The target is an ATP/GTP-binding protein from leotiomyceta.

Target sequence: MAAPEQQPSKPVIPDVLVPLLQRTEADPRPIVVMTCGIAGAGKSTLAKAIAASPHNFTRLSIDNILFSRHGLYGTDYPPSLLATYQDEADSIFHSETKSQLLEKINLVLDRAFYAKADRDEYRSLAEQAGARVVLVFLEASRDVLWRRIQQRKAAGRDADSALEIPEELLDSYLAGFERPVGEGEVVLQVA

Starting nanobody (VHH), numbered sequentially along the chain: EVQLLESGGGEVQPGGSLRLSCAASGFDLRNFAMSWYRQAPGKQREWVSVIDVLGITDYAESVKGRFTISRDNAKNTLYLQMSSLRAEDTAVYYCAKGKVPLSGLGEKRYSYWGQGTLVTVKP

Co-folded model of the target and the binder:
Amino acid sequence: MAAPEQQPSKPVIPDVLVPLLQRTEADPRPIVVMTCGIAGAGKSTLAKAIAASPHNFTRLSIDNILFSRHGLYGTDYPPSLLATYQDEADSIFHSETKSQLLEKINLVLDRAFYAKADRDEYRSLAEQAGARVVLVFLEASRDVLWRRIQQRKAAGRDADSALEIPEELLDSYLAGFERPVGEGEVVLQVA
Amino acid sequence: EVQLLESGGGEVQPGGSLRLSCAASGFDLRNFAMSWYRQAPGKQREWVSVIDVLGITDYAESVKGRFTISRDNAKNTLYLQMSSLRAEDTAVYYCAKGKVPLSGLGEKRYSYWGQGTLVTVKP
Repeated sequence: MAAPEQQPSKPVIPDVLVPLLQRTEADPRPIVVMTCGIAGAGKSTLAKAIAASPHNFTRLSIDNILFSRHGLYGTDYPPSLLATYQDEADSIFHSETKSQLLEKINLVLDRAFYAKADRDEYRSLAEQAGARVVLVFLEASRDVLWRRIQQRKAAGRDADSALEIPEELLDSYLAGFERPVGEGEVVLQVA
Repeated sequence: EVQLLESGGGEVQPGGSLRLSCAASGFDLRNFAMSWYRQAPGKQREWVSVIDVLGITDYAESVKGRFTISRDNAKNTLYLQMSSLRAEDTAVYYCAKGKVPLSGLGEKRYSYWGQGTLVTVKP
């Protein structure tokens, strides 16, 4: 038996998204992709795939902002500073989004977009700047999310896994998550 | 419908203590970050303290060491134990429900607010 087909060295964009990532003569507006989903759903993997594609996307990651400035939770700063650093990262993410929108470039906004009010705010910001929004909801069952969180923990910590997520925190996210409904979302089922 | 109802305010002498309560309904308090804010007459509302679902707490510098935030998940109630009260602590105190389980200090991170309870520290 020949060796199994090797996995691609770069992430794959689902076929349903590919036509949505292109500026055309019919619609030349800059494109803003907003990722949405709970920890473990694959938001950063997708955002990195989009940024690596030939569609000229810039990725803005709220987790990377926090990590690049302050490092790893618990290791590089105490738990008591998390709230301050998250507020800082949120403010920087907001400012950088506004700045990048002025440049009329394609953006992928890599964050959970957990609350509808936050999705509405960033959609309004993008549309007022003349962009069109592609909201991508990465939907996964609790069991899938938990397995992927454990796999990331076992693989070591980086910007995308800097915060450890115990099971009780995942359950709280699931209980309070404001799932997109009627927001024009593209739903990707994660297995 | 989400509701937050503060109680426990009143008049107290300097150096005194009070415990504020915030009864939550319409959601399970244990799944969200919860904060206390306060607004003194003629001033902007300011953050006082936060507790998140993991029990991580933080406090404004002006109240650190004097105030303790806590919650009773079985009673769906948030508390603020205030001690060593000063005239500058006179304010209407508000309970706020976070949008997410983890802590945040800015008002944008909070989706629902109570009506407030008045704390007056006599001169």

All structures here are predicted and all binding outcomes come from scoring their interfaces, so nothing is measured.

The first candidate, P101A in CDR3, is expected to reduce affinity relative to the starting design, which serves as the baseline. The binder's Pro101 nestles against Tyr114, Leu169, Ser172 and Tyr173 of the target, and with alanine the complex cannot be modelled with confidence. Proline offers a nonpolar ring and restrains the backbone, so the change may cost both packing and loop shape.

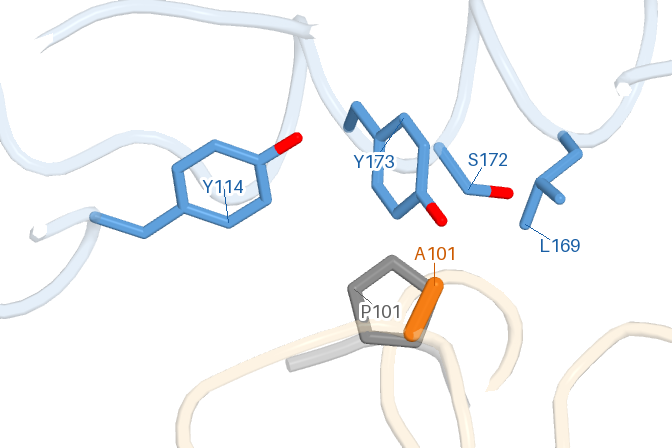
P101A with the old side chain in gray, the new one in orange, and target Tyr114, Leu169, Ser172 and Tyr173 in blue. Dashes in these pictures mark polar contacts in a single prediction; only those that persist from model to model count as bonds in the text.

With S103W, also in CDR3, predicted affinity decreases. The small serine rests against Ala83 on a target helix, whereas the tryptophan candidate has no reliable placement on the target. An indole ring may be too large to sit so close to that helix.

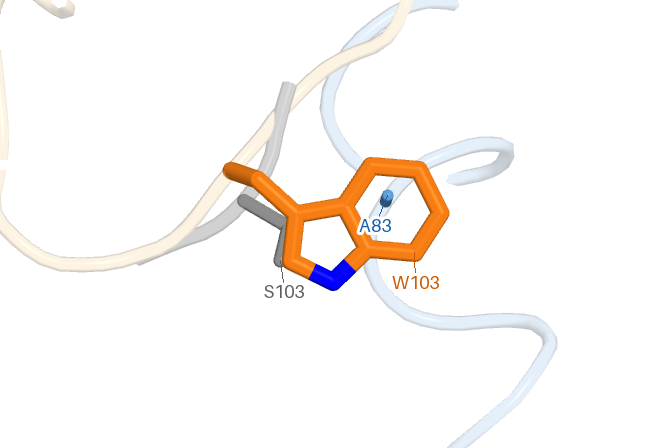
S103W beside target Ala83.

G104L, at the next CDR3 position, is inferior by the score. The glycine only grazes the target's Ala83 and Asp87, and leucine leaves the binding mode uncertain. With so little direct contact to lose, the likelier cause is crowding, or a loop conformation that glycine adopts more easily.

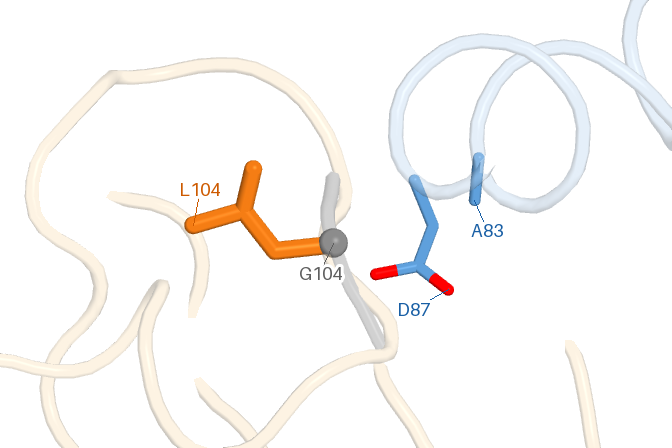
G104L near target Ala83 and Asp87.

The CDR3 change P101V is expected to reduce affinity. Valine is nonpolar and close to proline in size, yet no trustworthy model shows it taking over the packing against target Tyr114, Leu169, Ser172 and Tyr173. Together with the alanine result, this suggests that the ring's shape or backbone restraint matters beyond simple hydrophobicity.

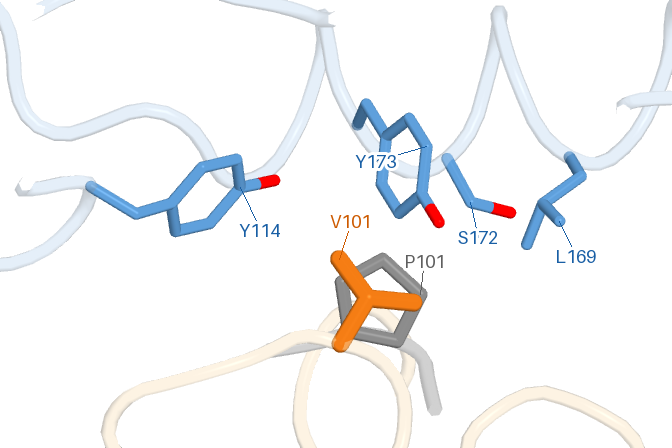
P101V among target Tyr114, Leu169, Ser172 and Tyr173.

In CDR2, L54G makes predicted affinity decrease. The leucine lies across the target's Pro166, Glu168 and Leu169, where a loop meets a helix, and the glycine candidate cannot be placed confidently. Removing the side chain probably gives up nonpolar packing and may loosen the binder's loop. The starting design remains the baseline.

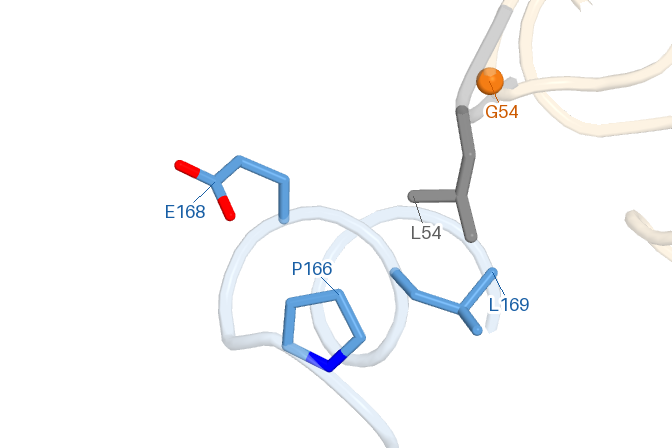
L54G facing target Pro166, Glu168 and Leu169.

A33G in CDR1 is expected to enhance affinity. Neither alanine nor glycine keeps a consistent contact with the target, so the contacts do not explain the gain. An indirect effect on how the binder's loops settle is possible. This candidate becomes the baseline, and Gly33 is carried forward.

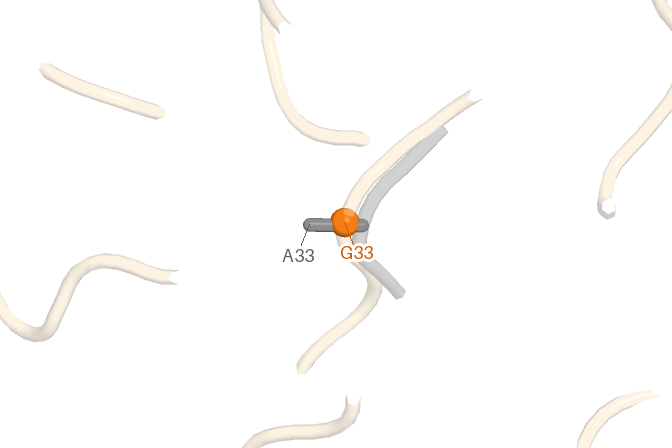
A33G, with no target residue close enough to be drawn.

S103M in CDR3 leaves predicted affinity about the same. In this baseline the serine only brushes target Ala83 and Gln86, while methionine packs against Ala83. Elsewhere, the binder's Asn31 loses its hydrogen bond to target Ser172, and its Ile56 loses contact with target Pro79. The local gain and the distant losses may cancel, and serine stays.

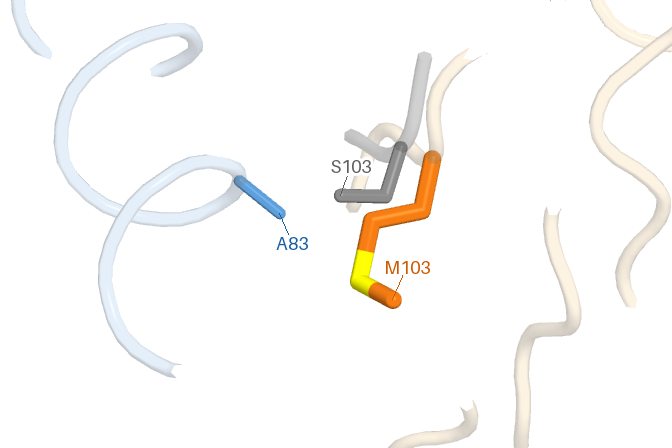
S103M beside target Ala83.

The CDR2 candidate L54F is far inferior by the score. Leucine sits against the target's Leu169 in the baseline, but phenylalanine yields no dependable model of the complex. Both side chains are hydrophobic, which points to shape: a broad, rigid ring may not fit where a branched aliphatic group does.

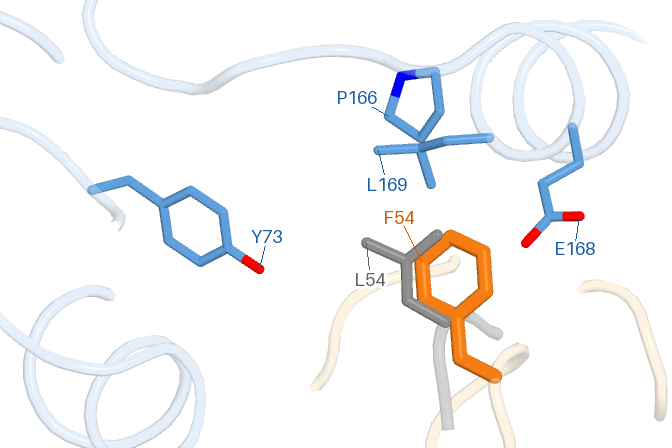
L54F with target Tyr73, Pro166, Glu168 and Leu169.

When L54G is made on the baseline carrying Gly33, predicted affinity decreases. The leucine's packing against target Leu169 disappears, and glycine makes no lasting contact in its place. Since both removing and enlarging the side chain are unfavorable, this spot appears to suit a medium-sized aliphatic group. The binder keeps Leu54.

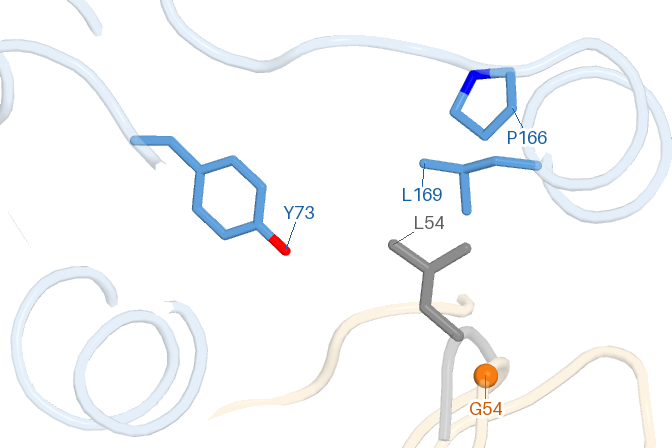
L54G with target Tyr73, Pro166 and Leu169.

K99F in CDR3 is expected to reduce affinity sharply. The lysine lies against target Ala115 and forms a salt bridge with target Asp118, while the phenylalanine candidate has no convincing bound arrangement. A bulky neutral ring cannot replace the charge pairing, and it may also shield the acidic group from water.

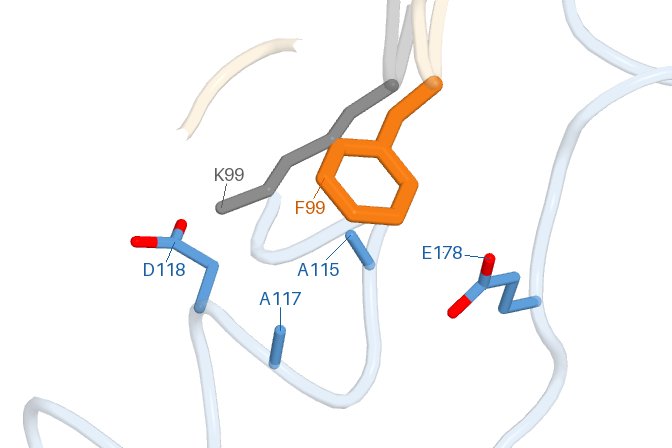
K99F near target Ala115, Ala117, Asp118 and Glu178.

With V100S in CDR3, predicted affinity increases greatly. Serine packs against the target's Tyr114 just as valine does, and in CDR2 the binder's Ile56 gains a contact with target Ser80. The smaller, more polar side chain may let the nanobody seat itself better, although the local contacts alone do not account for so large a gain. Ser100 joins Gly33 in the baseline.

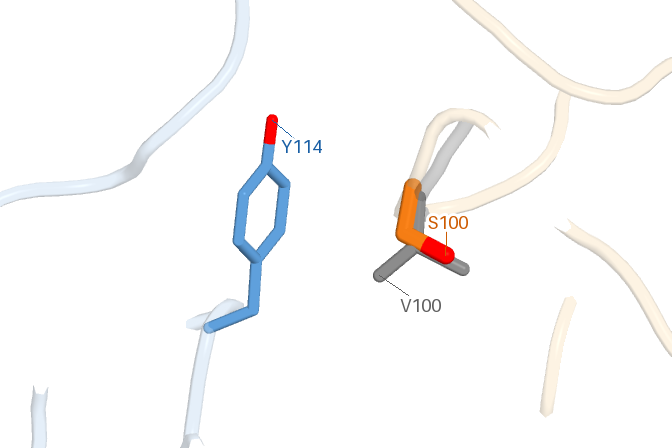
V100S beside target Tyr114.

K99A in CDR3 is inferior to this baseline by the score. The salt bridge to target Asp118 is gone, and the packing against target Ala115 dwindles to a light touch on that residue and its neighbor Tyr114. Alanine is unlikely to crowd anything, so loss of the long, positively charged side chain is the simplest explanation covering both this candidate and K99F.

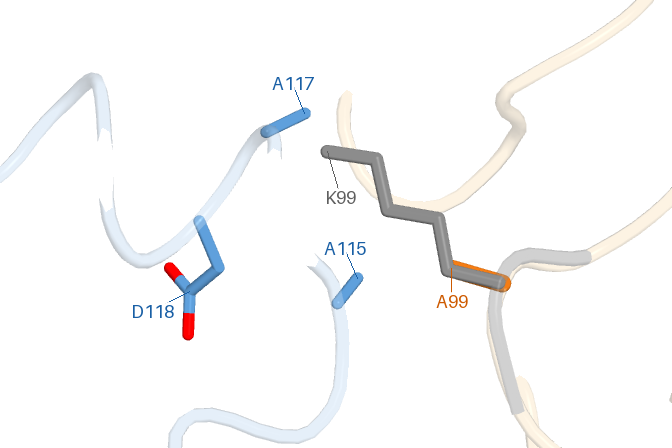
K99A near target Ala115, Ala117 and Asp118.

The CDR1 change N31M brings a large decrease in predicted affinity. Asparagine packs against the target's Ser172 and Ala175 and makes a hydrogen bond to that serine. Methionine preserves the packing but lacks the bond. The polar amide therefore seems to be what this stretch of helix rewards, and the binder retains Asn31.

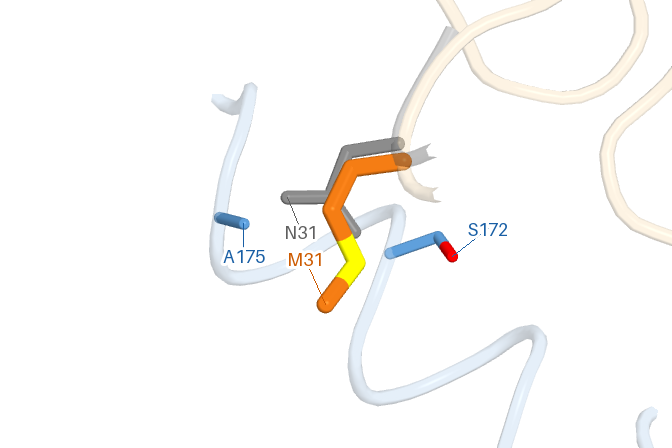
N31M facing target Ser172 and Ala175.

L102F in CDR3 is expected to reduce affinity substantially. The leucine meets the target's Leu163 and Leu169 in an aliphatic cluster, and with phenylalanine the binder's position becomes uncertain. As at binder position 54, the surface around target Leu169 appears to accommodate leucine better than a larger aromatic ring.

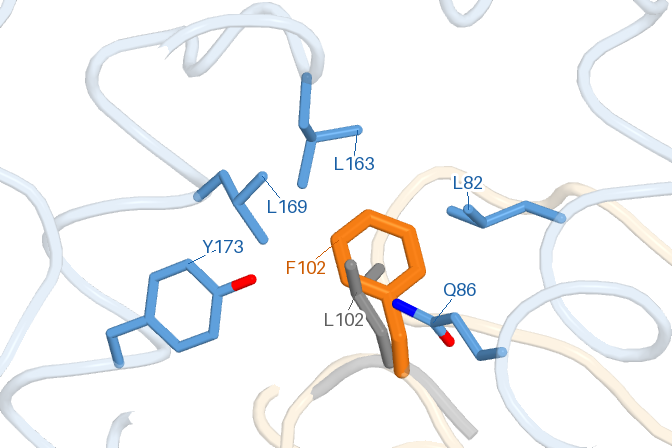
L102F among target Leu82, Gln86, Leu163, Leu169 and Tyr173.

R30T in CDR1 is roughly level with the baseline by the score. Arginine and threonine each make only glancing contact with target Ser172. Losing both length and charge has little effect, which suggests a peripheral position. The change is not carried forward.

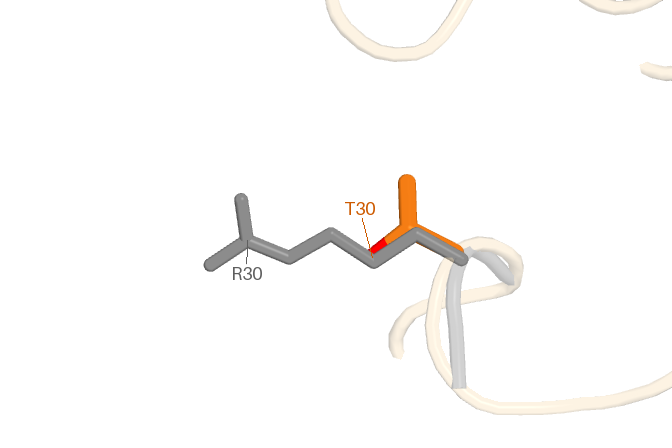
R30T, with no target residue near enough to be shown.

For F32Y in CDR1, predicted affinity decreases. Either ring rests on the target's Gly176, a helix position with no side chain in the way, so the contacts leave the difference unexplained. The added hydroxyl may be awkward to accommodate without a hydrogen-bond partner. The baseline keeps Phe32.

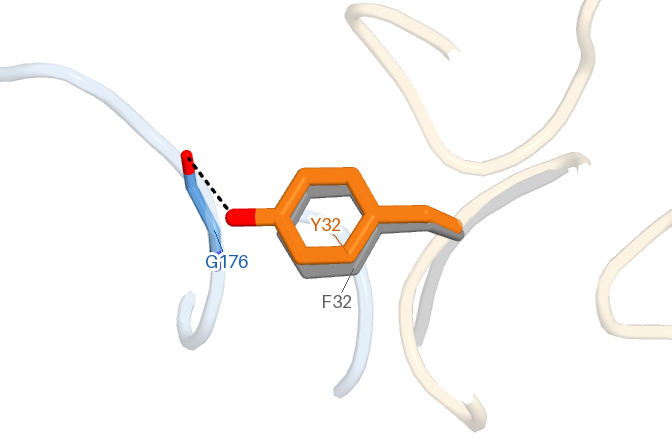
F32Y beside target Gly176.

D58N in CDR2 is superior by the score. Aspartate merely skims the target's Ser80 and Thr84, whereas asparagine forms a hydrogen bond to the backbone of Ser80. The two side chains are nearly the same size, but the neutral amide can donate a hydrogen bond and the carboxylate cannot, which plausibly explains the gain. Asn58 enters the baseline.

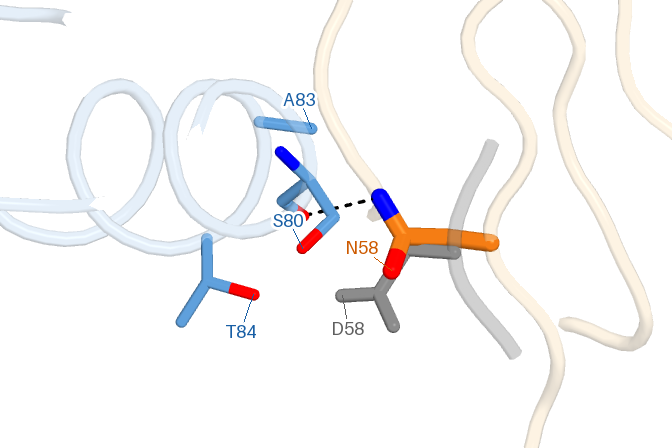
D58N near target Ser80, Ala83 and Thr84.

The best design overall combines A33G, V100S and D58N. It is far superior to the starting design by the score, and its interface is predicted with confidence.

Final sequence: EVQLLESGGGEVQPGGSLRLSCAASGFDLRNFGMSWYRQAPGKQREWVSVIDVLGITNYAESVKGRFTISRDNAKNTLYLQMSSLRAEDTAVYYCAKGKSPLSGLGEKRYSYWGQGTLVTVKP

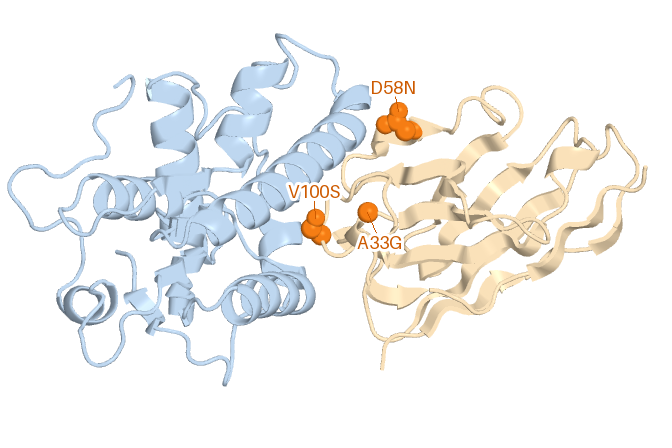
The whole final complex, with the target in pale blue, the binder in pale orange and the side chains that differ from the start as orange spheres.

The predictions favor a binder that covers the surface around target Leu169 with closely fitted nonpolar side chains: proline at 101 and leucines at 54 and 102. Around this core they favor specific polar partners, with the binder's Lys99 pairing with target Asp118, its Asn31 bonding to target Ser172 and its Asn58 reaching the backbone of target Ser80. The final model also has salt bridges from binder Lys108 and Arg109 to target Glu121 and Asp87 respectively, and backbone hydrogen bonds from binder Leu105 and Gly106 to that same Asp87. No candidate changes those positions, or the packing residues Val53 and Ile56 of the binder, so their importance is inferred from the structure alone.

Small residues are preferred at several binder positions, namely serine at 100 and glycine at 33 and 104, while threonine at 30 and methionine at 103 are tolerated without benefit. The predictions argue against phenylalanine at 54, 99 or 102, tryptophan at 103 and tyrosine in place of Phe32. They also argue against stripping the side chain from Leu54, replacing the ring of Pro101, or trading the charge of Lys99 or the amide of Asn31 for a nonpolar group. On this target, they favor matched shape and well-placed polar groups over added hydrophobic bulk.